User: My starting design is a nanobody against a Nudix hydrolase domain-containing protein from Paraburkholderia. How does it sit?

Target: MKERATVICRRDDTVLFVRHRIRWPLPGGAVRANESPRQCAHRELEEETSLVAVSSAYLWQFVGFNKRHHVFIVEIADSADPQPRNEIRSCRGFVPRDIETLLVSVPTRSILELASGRRGHAWHWTTQRPRKAGSHDEHLPWQ

Starting design: QVQLQESGGGLVQAGGSLRLSCAASGNISSRDGMGWYRQAPGKEREFVAAIFRRGFTFYADSVKGRFTISRDNAKNTVYLQMNSLKPEDTAVYYCASGGPDYWGQGTQVTVSS

Here is the predicted structure of the unmutated complex.
Amino acid sequence: MKERATVICRRDDTVLFVRHRIRWPLPGGAVRANESPRQCAHRELEEETSLVAVSSAYLWQFVGFNKRHHVFIVEIADSADPQPRNEIRSCRGFVPRDIETLLVSVPTRSILELASGRRGHAWHWTTQRPRKAGSHDEHLPWQ
Amino acid sequence: QVQLQESGGGLVQAGGSLRLSCAASGNISSRDGMGWYRQAPGKEREFVAAIFRRGFTFYADSVKGRFTISRDNAKNTVYLQMNSLKPEDTAVYYCASGGPDYWGQGTQVTVSS
């Protein structure tokens, strides 16, 4: 069974998404033969967005379409800004209400449904840390 | 390789408190977050709480405000303070680090009504 890692990267109330063409999946990709799912999560984040994970925590896994998906939440430096790399055309942070309207991949939709508690797993998007001084625009892309 | 040792489970009355501990040893990366998960009989294992090395915390909605996760980085130990316990908190609680391949053996928490 193929293994994949997916990253939830948060800053304040937003979650980072990437876009190749029209869909806005979460950062992620296939786990390589000599790497762990955590190593894959960190590598894919950097390869797609130029962001370096400072730390990460495992959330859960699920199986779909003959693949095992591992979901990690990651912390990045407070001042880090994403820069699209490789096949990625855009990187953008979205607040929860806007996430519901995103055109995403099926695995990403499944992850978001699990995170929202729609499949019996309740989840809040917020973590406890003081915000940086200045504006907090719920729709502002990370750039 | 990482080894995880959980402790602190037991039987407690509803409204009571317990504190779980998870000691991690072996090759623990400074980037490794640690977390707690639980599995009640007949249910899927579910996320409870996670803490990053820098102190950020993240909670499942069902336990927010009642449970507190904390970490002693010098000891590579994570704690879960569980207050206002309810019968629905009854489960085996698992500690994890580094992803799904590094689970503890679990500790039973039973909350009587």
């Amino acid at each position: 069974m193929k293994e994949r890692a997916t990253v939830i990267c948060r800053r304040d109330d937003t979650v980072l998404f990437v876009r190749h063409r029209i869909r806005w999946p979460l950062p992620g990709g296939a786990v390589r033969a000599n790497e762990s799912p955590r190593q894959c999560a960190h590598r894919e984040l950097e390869e797609e967005t130029s962001l370096v994970a400072v730390s990460s925590a495992y959330l859960w896994q699920f199986v779909g379409f003959n693949k095992r998906h591992h979901v990690f939440i990651v912390e990045i430096a407070d001042s880090a800004d994403p820069q699209p790399r490789n096949e990625i055309r855009s990187c953008r942070g979205f607040v929860p209400r806007d996430i519901e309207t995103l055109l995403v991949s099926v695995p990403t939709r499944s992850i978001l449904e699990l995170a929202s508690g729609r499949r019996g797993h309740a989840w809040h998007w917020t973590t406890q840390r003081p915000r940086k001084a200045g504006s907090h625009d719920e729709h502002l892309p990370w750039q | 390789q990482v080894q995880l040792q959980e402790s602190g489970g037991g039987l407690v009355q509803a409204g009571g408190s317990l504190r779980l501990s998870c000691a991690a040893s072996g090759n623990i990366s400074s980037r490794d977050g640690m977390g707690w998960y639980r599995q009640a009989p007949g249910k899927e294992r579910e996320f409870v709480a996670a803490i990053f090395r820098r102190g950020f915390t993240f909670y499942a909605d069902s336990v927010k405000g009642r449970f507190t996760i904390s970490r002693d980085n010098a000891k590579n130990t994570v704690y879960l303070q569980m207050n206002s316990l309810k019968p629905e908190d009854t489960a085996v609680y698992y500690c994890a680090s580094g992803g799904p391949d590094y689970w503890g053996q679990g500790t039973q928490v039973t909350v009587s009504s």

Expert: Every structure and change in binding described here is predicted, not measured. Numbering runs sequentially along each chain, without an antibody scheme.

In the binder's CDR1 loop, Arg31 and Gly33 form backbone hydrogen bonds with target Ser56, while Asp32 makes a salt bridge to target Arg38. In CDR2, Phe52, Phe56 and Phe58 cover a surface including target Leu59, Ile73 and Glu75, and binder Arg54 pairs with that glutamate. Framework Tyr37 and CDR3 Pro100 rest against target Tyr58.

User: Does p.Phe56Trp with p.Phe58Arg weaken or strengthen the association?

Expert: It is predicted to weaken it, so the starting design remains the template, meaning the best so far. Binder Phe56 lies against target Glu75 and Arg129, and binder Phe58 against target Leu59, Ile73 and Trp125. The variant cannot be placed reliably. A charge may suit that greasy patch poorly, but either mutation could be responsible.

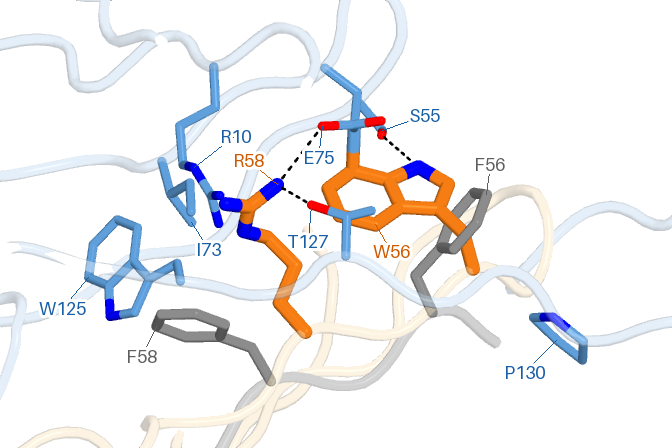
Binder p.Phe56Trp and p.Phe58Arg, with old side chains gray, new ones orange, and target residues including Ile73, Glu75 and Trp125 blue. The close-ups each come from a single predicted structure, whose polar contacts are dashed; the discussion ignores those that don't recur across predictions.

User: Is p.Phe52Leu with p.Phe58Ile enhancing, neutral or detrimental?

Expert: Enhancing, by prediction, and both enter the template. Binder Leu52 keeps most of the ring's contacts, including target Ala57 and Glu75. Binder Ile58 leaves target Leu59 and Ile73, keeps Trp125 and adds Trp123. Smaller hydrophobic side chains may let the loop settle, since binder Phe56 now reaches target Arg10 and Ile73.

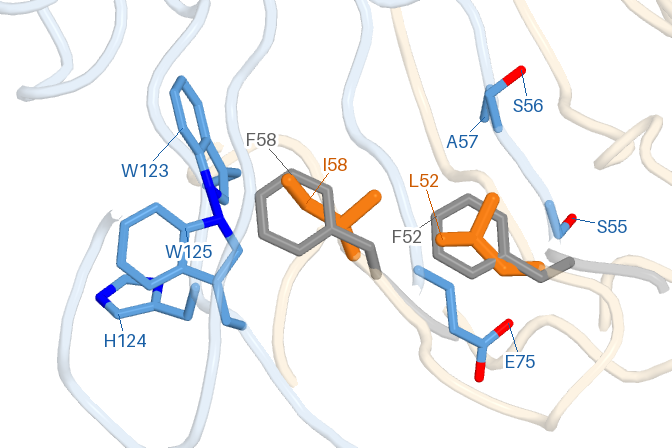
Binder p.Phe52Leu and p.Phe58Ile with target Ala57, Glu75, Trp123 and Trp125.

User: True or false: p.Gly33Tyr with p.Leu52His changes binding very little.

Expert: False; predicted binding deteriorates sharply. Binder Gly33 bonds to the backbone of target Ser56, with binder Leu52 packed alongside. No dependable pose emerges, so crowding by tyrosine and a poor fit for polar histidine are only possibilities.

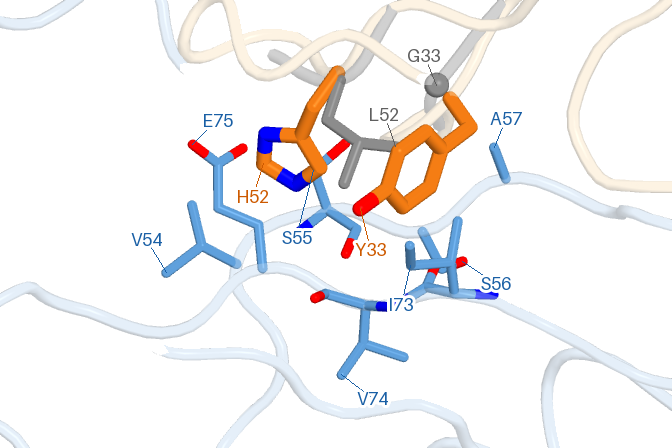
Binder p.Gly33Tyr and p.Leu52His overlaid on the template's pose, with target Ser56, Ala57 and Glu75.

User: Up, down or flat: binding after p.Arg54Leu and p.Pro100Leu?

Expert: Up, as modelled, and both carry forward. In the template, binder Arg54 pairs with target Asp78 but sits near positively charged target Arg129. Leucine retains the packing on target Val54 and Glu75, perhaps while relieving repulsion. Binder Leu100 loses proline's contact with target Tyr58, and its own contribution is unclear.

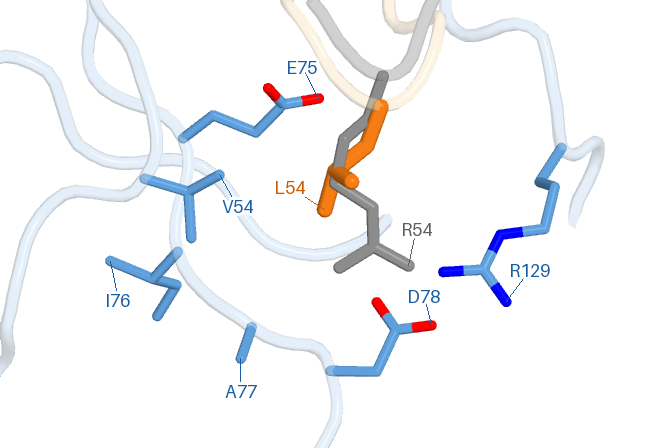
Binder p.Arg54Leu with target Val54, Glu75, Asp78 and Arg129.

User: Does p.Asp32Ile with p.Leu54Ala weaken or strengthen the association?

Expert: It weakens it greatly in the prediction. Isoleucine cannot keep the salt bridge to target Arg38, and alanine offers less surface to target Val54 and Glu75. Either loss could matter, though the variant's placement is uncertain.

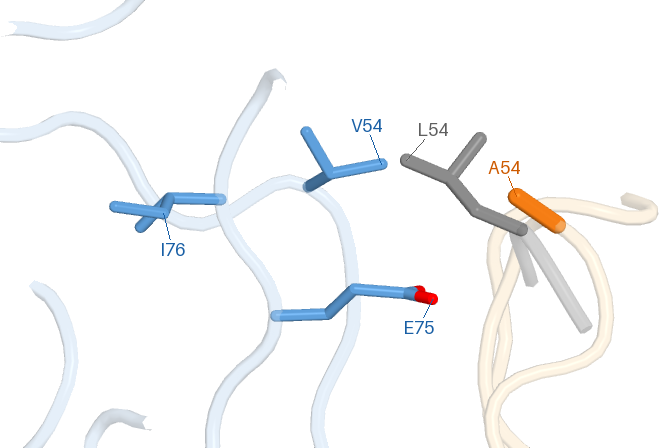
Binder p.Leu54Ala overlaid on the template's pose, with target Val54, Glu75 and Ile76.

User: How would you classify p.Asp32Pro with p.Tyr59His?

Expert: Detrimental to computed affinity. Binder Pro32 loses the salt bridge to target Arg38. The pose shifts, and binder His59 gains a backbone bond to target His124 where tyrosine has no lasting contact. Like the previous round, this suggests the acid matters, without isolating it.

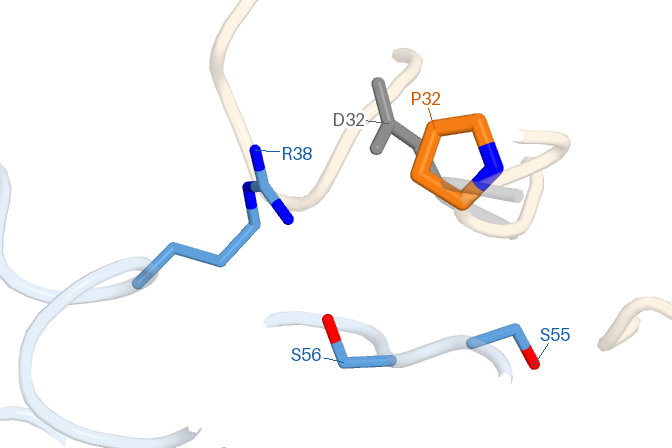
Binder p.Asp32Pro with target Arg38, Ser55 and Ser56.

User: True or false: p.Leu52Phe with p.Leu54Arg makes little difference.

Expert: False; modelled binding falls steeply. The template's leucines cover target Val54, Ser56, Ala57 and Glu75, whereas the variant has no trustworthy pose. Both mutations restore starting residues, so their effect may depend on the changes since made at binder positions 58 and 100.

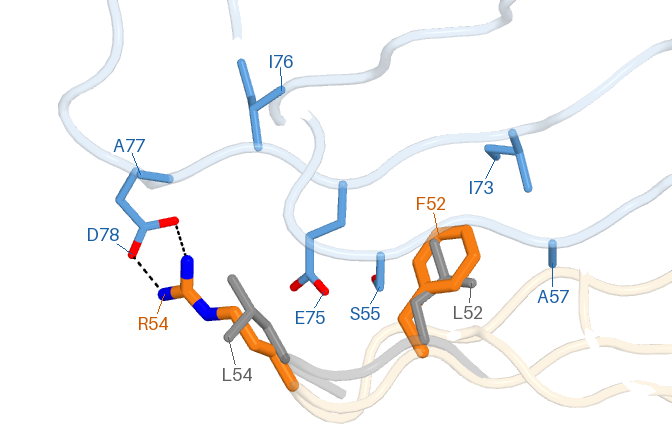
Binder p.Leu52Phe and p.Leu54Arg with target Ala57, Ile73, Glu75 and Asp78.

User: Up, down or flat after p.Leu54Phe and p.Leu100Lys?

Expert: Flat, by prediction, so the template stays. Binder Phe54 keeps leucine's contacts with target Val54 and Glu75. In a shifted pose, binder Lys100 lies against target Tyr58 and Phe72 and hydrogen-bonds to target Gln61 and His70, where leucine has no steady partner. Added contacts need not bring a net gain.

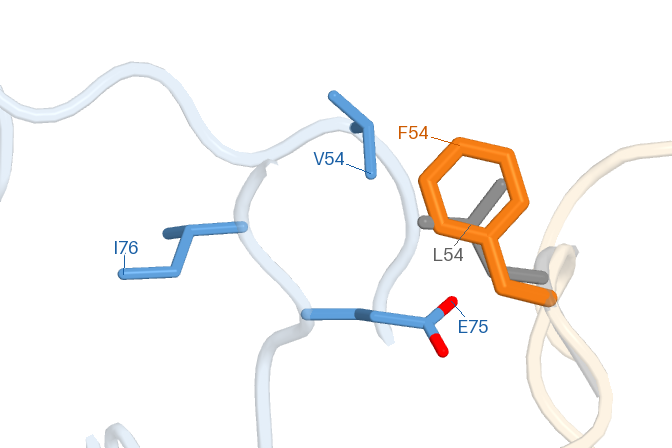
Binder p.Leu54Phe with target Val54, Glu75 and Ile76.

User: Does p.Asp32Glu with p.Arg53Val weaken or strengthen the association?

Expert: It is expected to do neither, and the pair is not kept. Although the pose moves, binder Glu32 preserves the salt bridge to target Arg38. Binder Val53 retains the bonds to target Ser55 and Glu75, which use its backbone and so plausibly survive the swap.

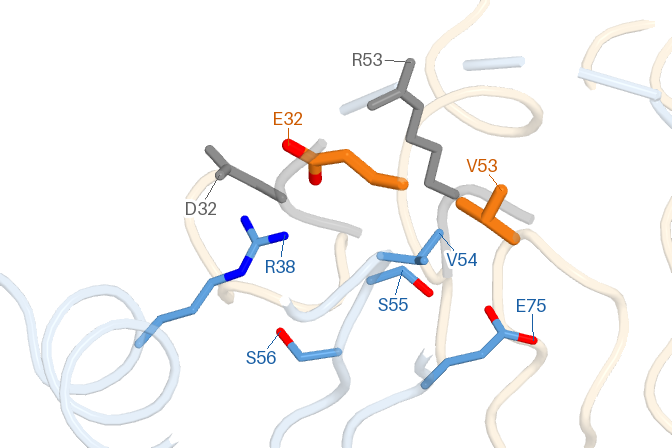
Binder p.Asp32Glu and p.Arg53Val with target Arg38, Ser55 and Glu75.

User: Enhancing, neutral or detrimental: p.Arg53Ile with p.Thr57Trp?

Expert: Strongly detrimental, as computed. Binder Arg53 rests on target Val54, while binder Thr57 only grazes target Thr126 to Gln128. The variant has no reliable placement. Since the similar valine is tolerated at binder position 53, bulky tryptophan is the likelier cause.

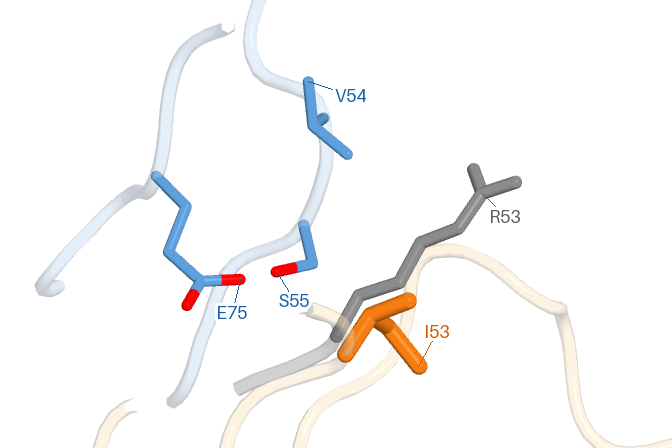
Binder p.Arg53Ile with target Val54, Ser55 and Glu75.

User: True or false: p.Leu54Asn with p.Ile58Phe leaves binding much the same.

Expert: False; predicted binding is far poorer. Binder Leu54 sits against target Val54 and Glu75, and binder Ile58 against target Ile73. Polar asparagine may pack badly, or the ring may crowd this template; without a credible pose, the contacts cannot decide.

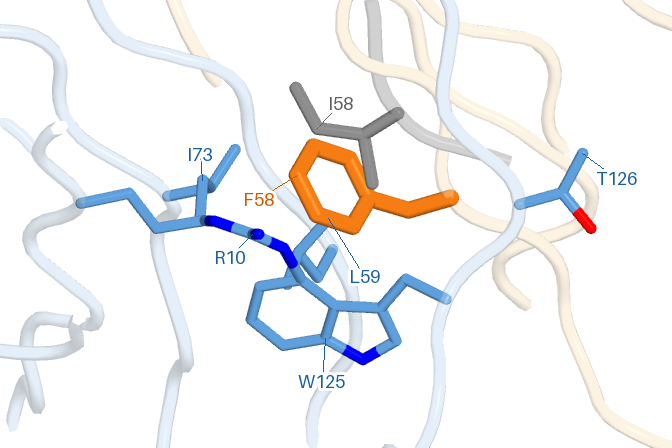
Binder p.Ile58Phe with target Arg10, Leu59, Ile73 and Trp125.

User: Up, down or flat with p.Leu52Met and p.Thr57Gly?

Expert: Down, in the model. Binder Met52 adds target Ser55 and Val74 to leucine's contacts, and binder Gly57 turns a glancing touch into a backbone bond with target Thr126. These gains do not explain the decline, though both new residues are more flexible and may cost more to order.

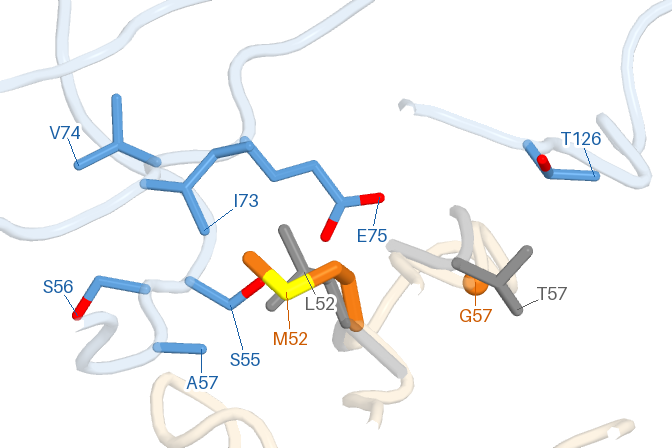
Binder p.Leu52Met and p.Thr57Gly with target Ser55, Val74 and Thr126.

User: Does p.Arg53Thr with p.Phe56Ala weaken or strengthen the association?

Expert: It is predicted to strengthen it, and both join the template. Binder Thr53 keeps its backbone bonds but leaves target Val54, and binder Ala56 gives up the ring's packing on target Glu75 and Thr127. The pose shifts: the backbones of binder Gly55 and Ala56 now bond to target Glu75, and that of binder Thr57 to target Arg10. Less bulk may let the loop draw closer.

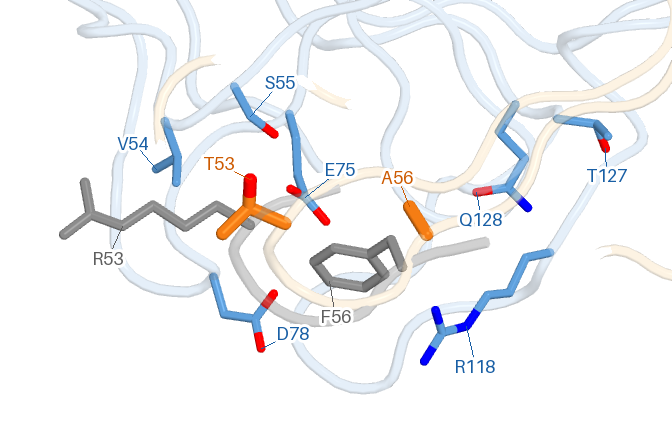
Binder p.Arg53Thr and p.Phe56Ala with target Val54, Ser55, Glu75 and Thr127.

User: How would you classify p.Gly98Glu with p.Leu100Tyr?

Expert: Severely detrimental to predicted affinity. Binder Glu98 trades glycine's backbone bond with target Tyr58 for a salt bridge to target Arg38. Binder Tyr100 touches target Tyr58, as leucine now does, and adds a hydrogen bond. However, the binder moves, and its Arg31 and Gly33 lose their bonds to target Ser56, which probably outweighs the gains.

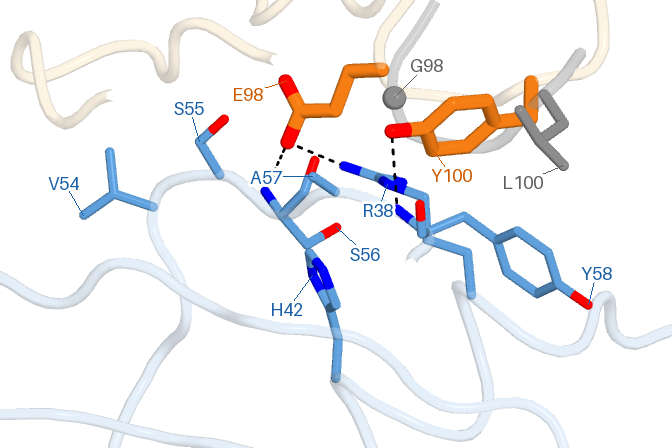
Binder p.Gly98Glu and p.Leu100Tyr with target Arg38, Ser56 and Tyr58, the template overlaid on the new pose.

User: True or false: p.Arg31Gly with p.Ile58Phe changes binding very little.

Expert: True, as modelled, and the template stands. In a shifted pose, binder Gly31 loses arginine's bonds to target His42 and Ala53, keeps target Ser56 and gains target Arg38. Binder Phe58 keeps target Ile73, exchanging Leu114 for Arg10, Leu59 and Trp125. Gains and losses may cancel, and the ring is evidently tolerable in this setting.

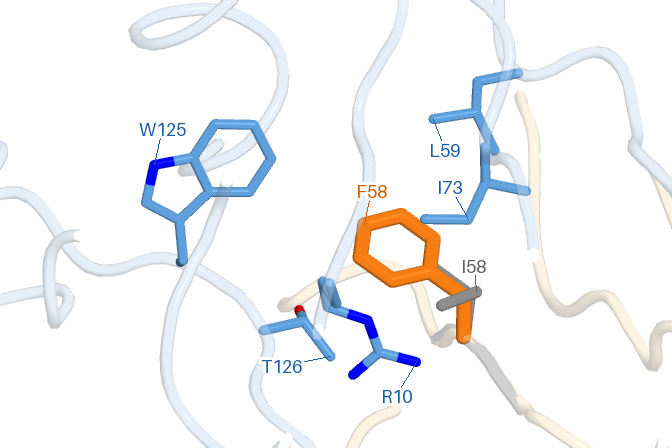
Binder p.Ile58Phe with target Leu59, Ile73 and Trp125, the template overlaid on the new pose.

User: Up, down or flat after p.Ser30Glu and p.Gly55Leu?

Expert: Far down, by prediction. Binder position 30 only brushes target Val54 and Ser55 either way. Binder Leu55 loses glycine's backbone bond to target Glu75, and as the pose shifts, binder Ala56 and Thr57 lose theirs to target Glu75 and Arg10. The turn may need glycine, although this round does not isolate it.

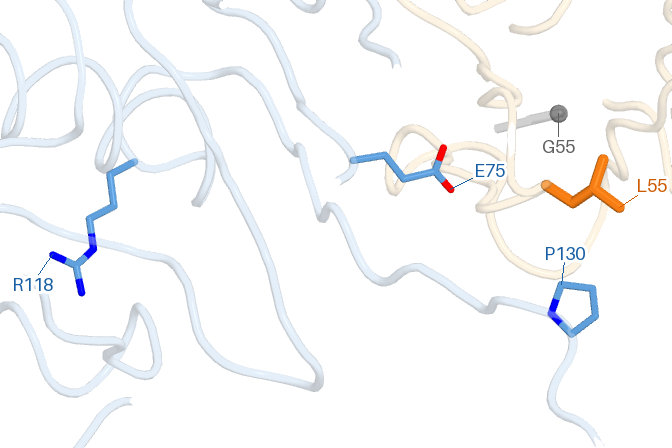
Binder p.Gly55Leu with target Glu75, Arg118 and Pro130.

User: Which design is best overall?

Expert: The template carrying p.Phe52Leu, p.Arg53Thr, p.Arg54Leu, p.Phe56Ala, p.Phe58Ile and p.Pro100Leu. It is predicted to bind far better than the start, with a confidently modelled interface.

Final design: QVQLQESGGGLVQAGGSLRLSCAASGNISSRDGMGWYRQAPGKEREFVAAILTLGATIYADSVKGRFTISRDNAKNTVYLQMNSLKPEDTAVYYCASGGLDYWGQGTQVTVSS

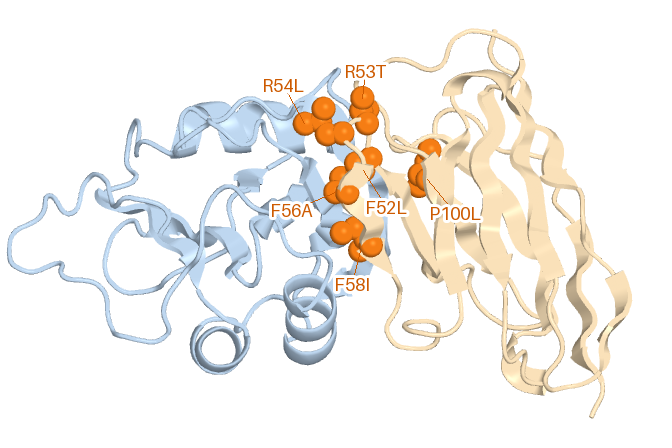
The whole complex, with the target pale blue, the binder pale orange and side chains that differ from the start as orange spheres.

User: What does this target want from a binder?

Expert: The predictions favor close backbone contact: binder Arg31 and Gly33 with target Ser56, binder Gly98 with target Tyr58, binder residues 53 to 56 with target Glu75, and binder Thr57 with target Arg10.

Among binder side chains, they favor an acid at 32 facing target Arg38, leucine at 52, leucine or phenylalanine at 54 against target Val54, and a hydrophobic residue at 58 against target Ile73. Compact residues at binder positions 53 and 56 do well together.

They argue against removing that acid, enlarging binder glycines 33, 55 and 98, or placing tryptophan at binder positions 56 or 57. Because the mutations come in pairs, each preference remains an inference.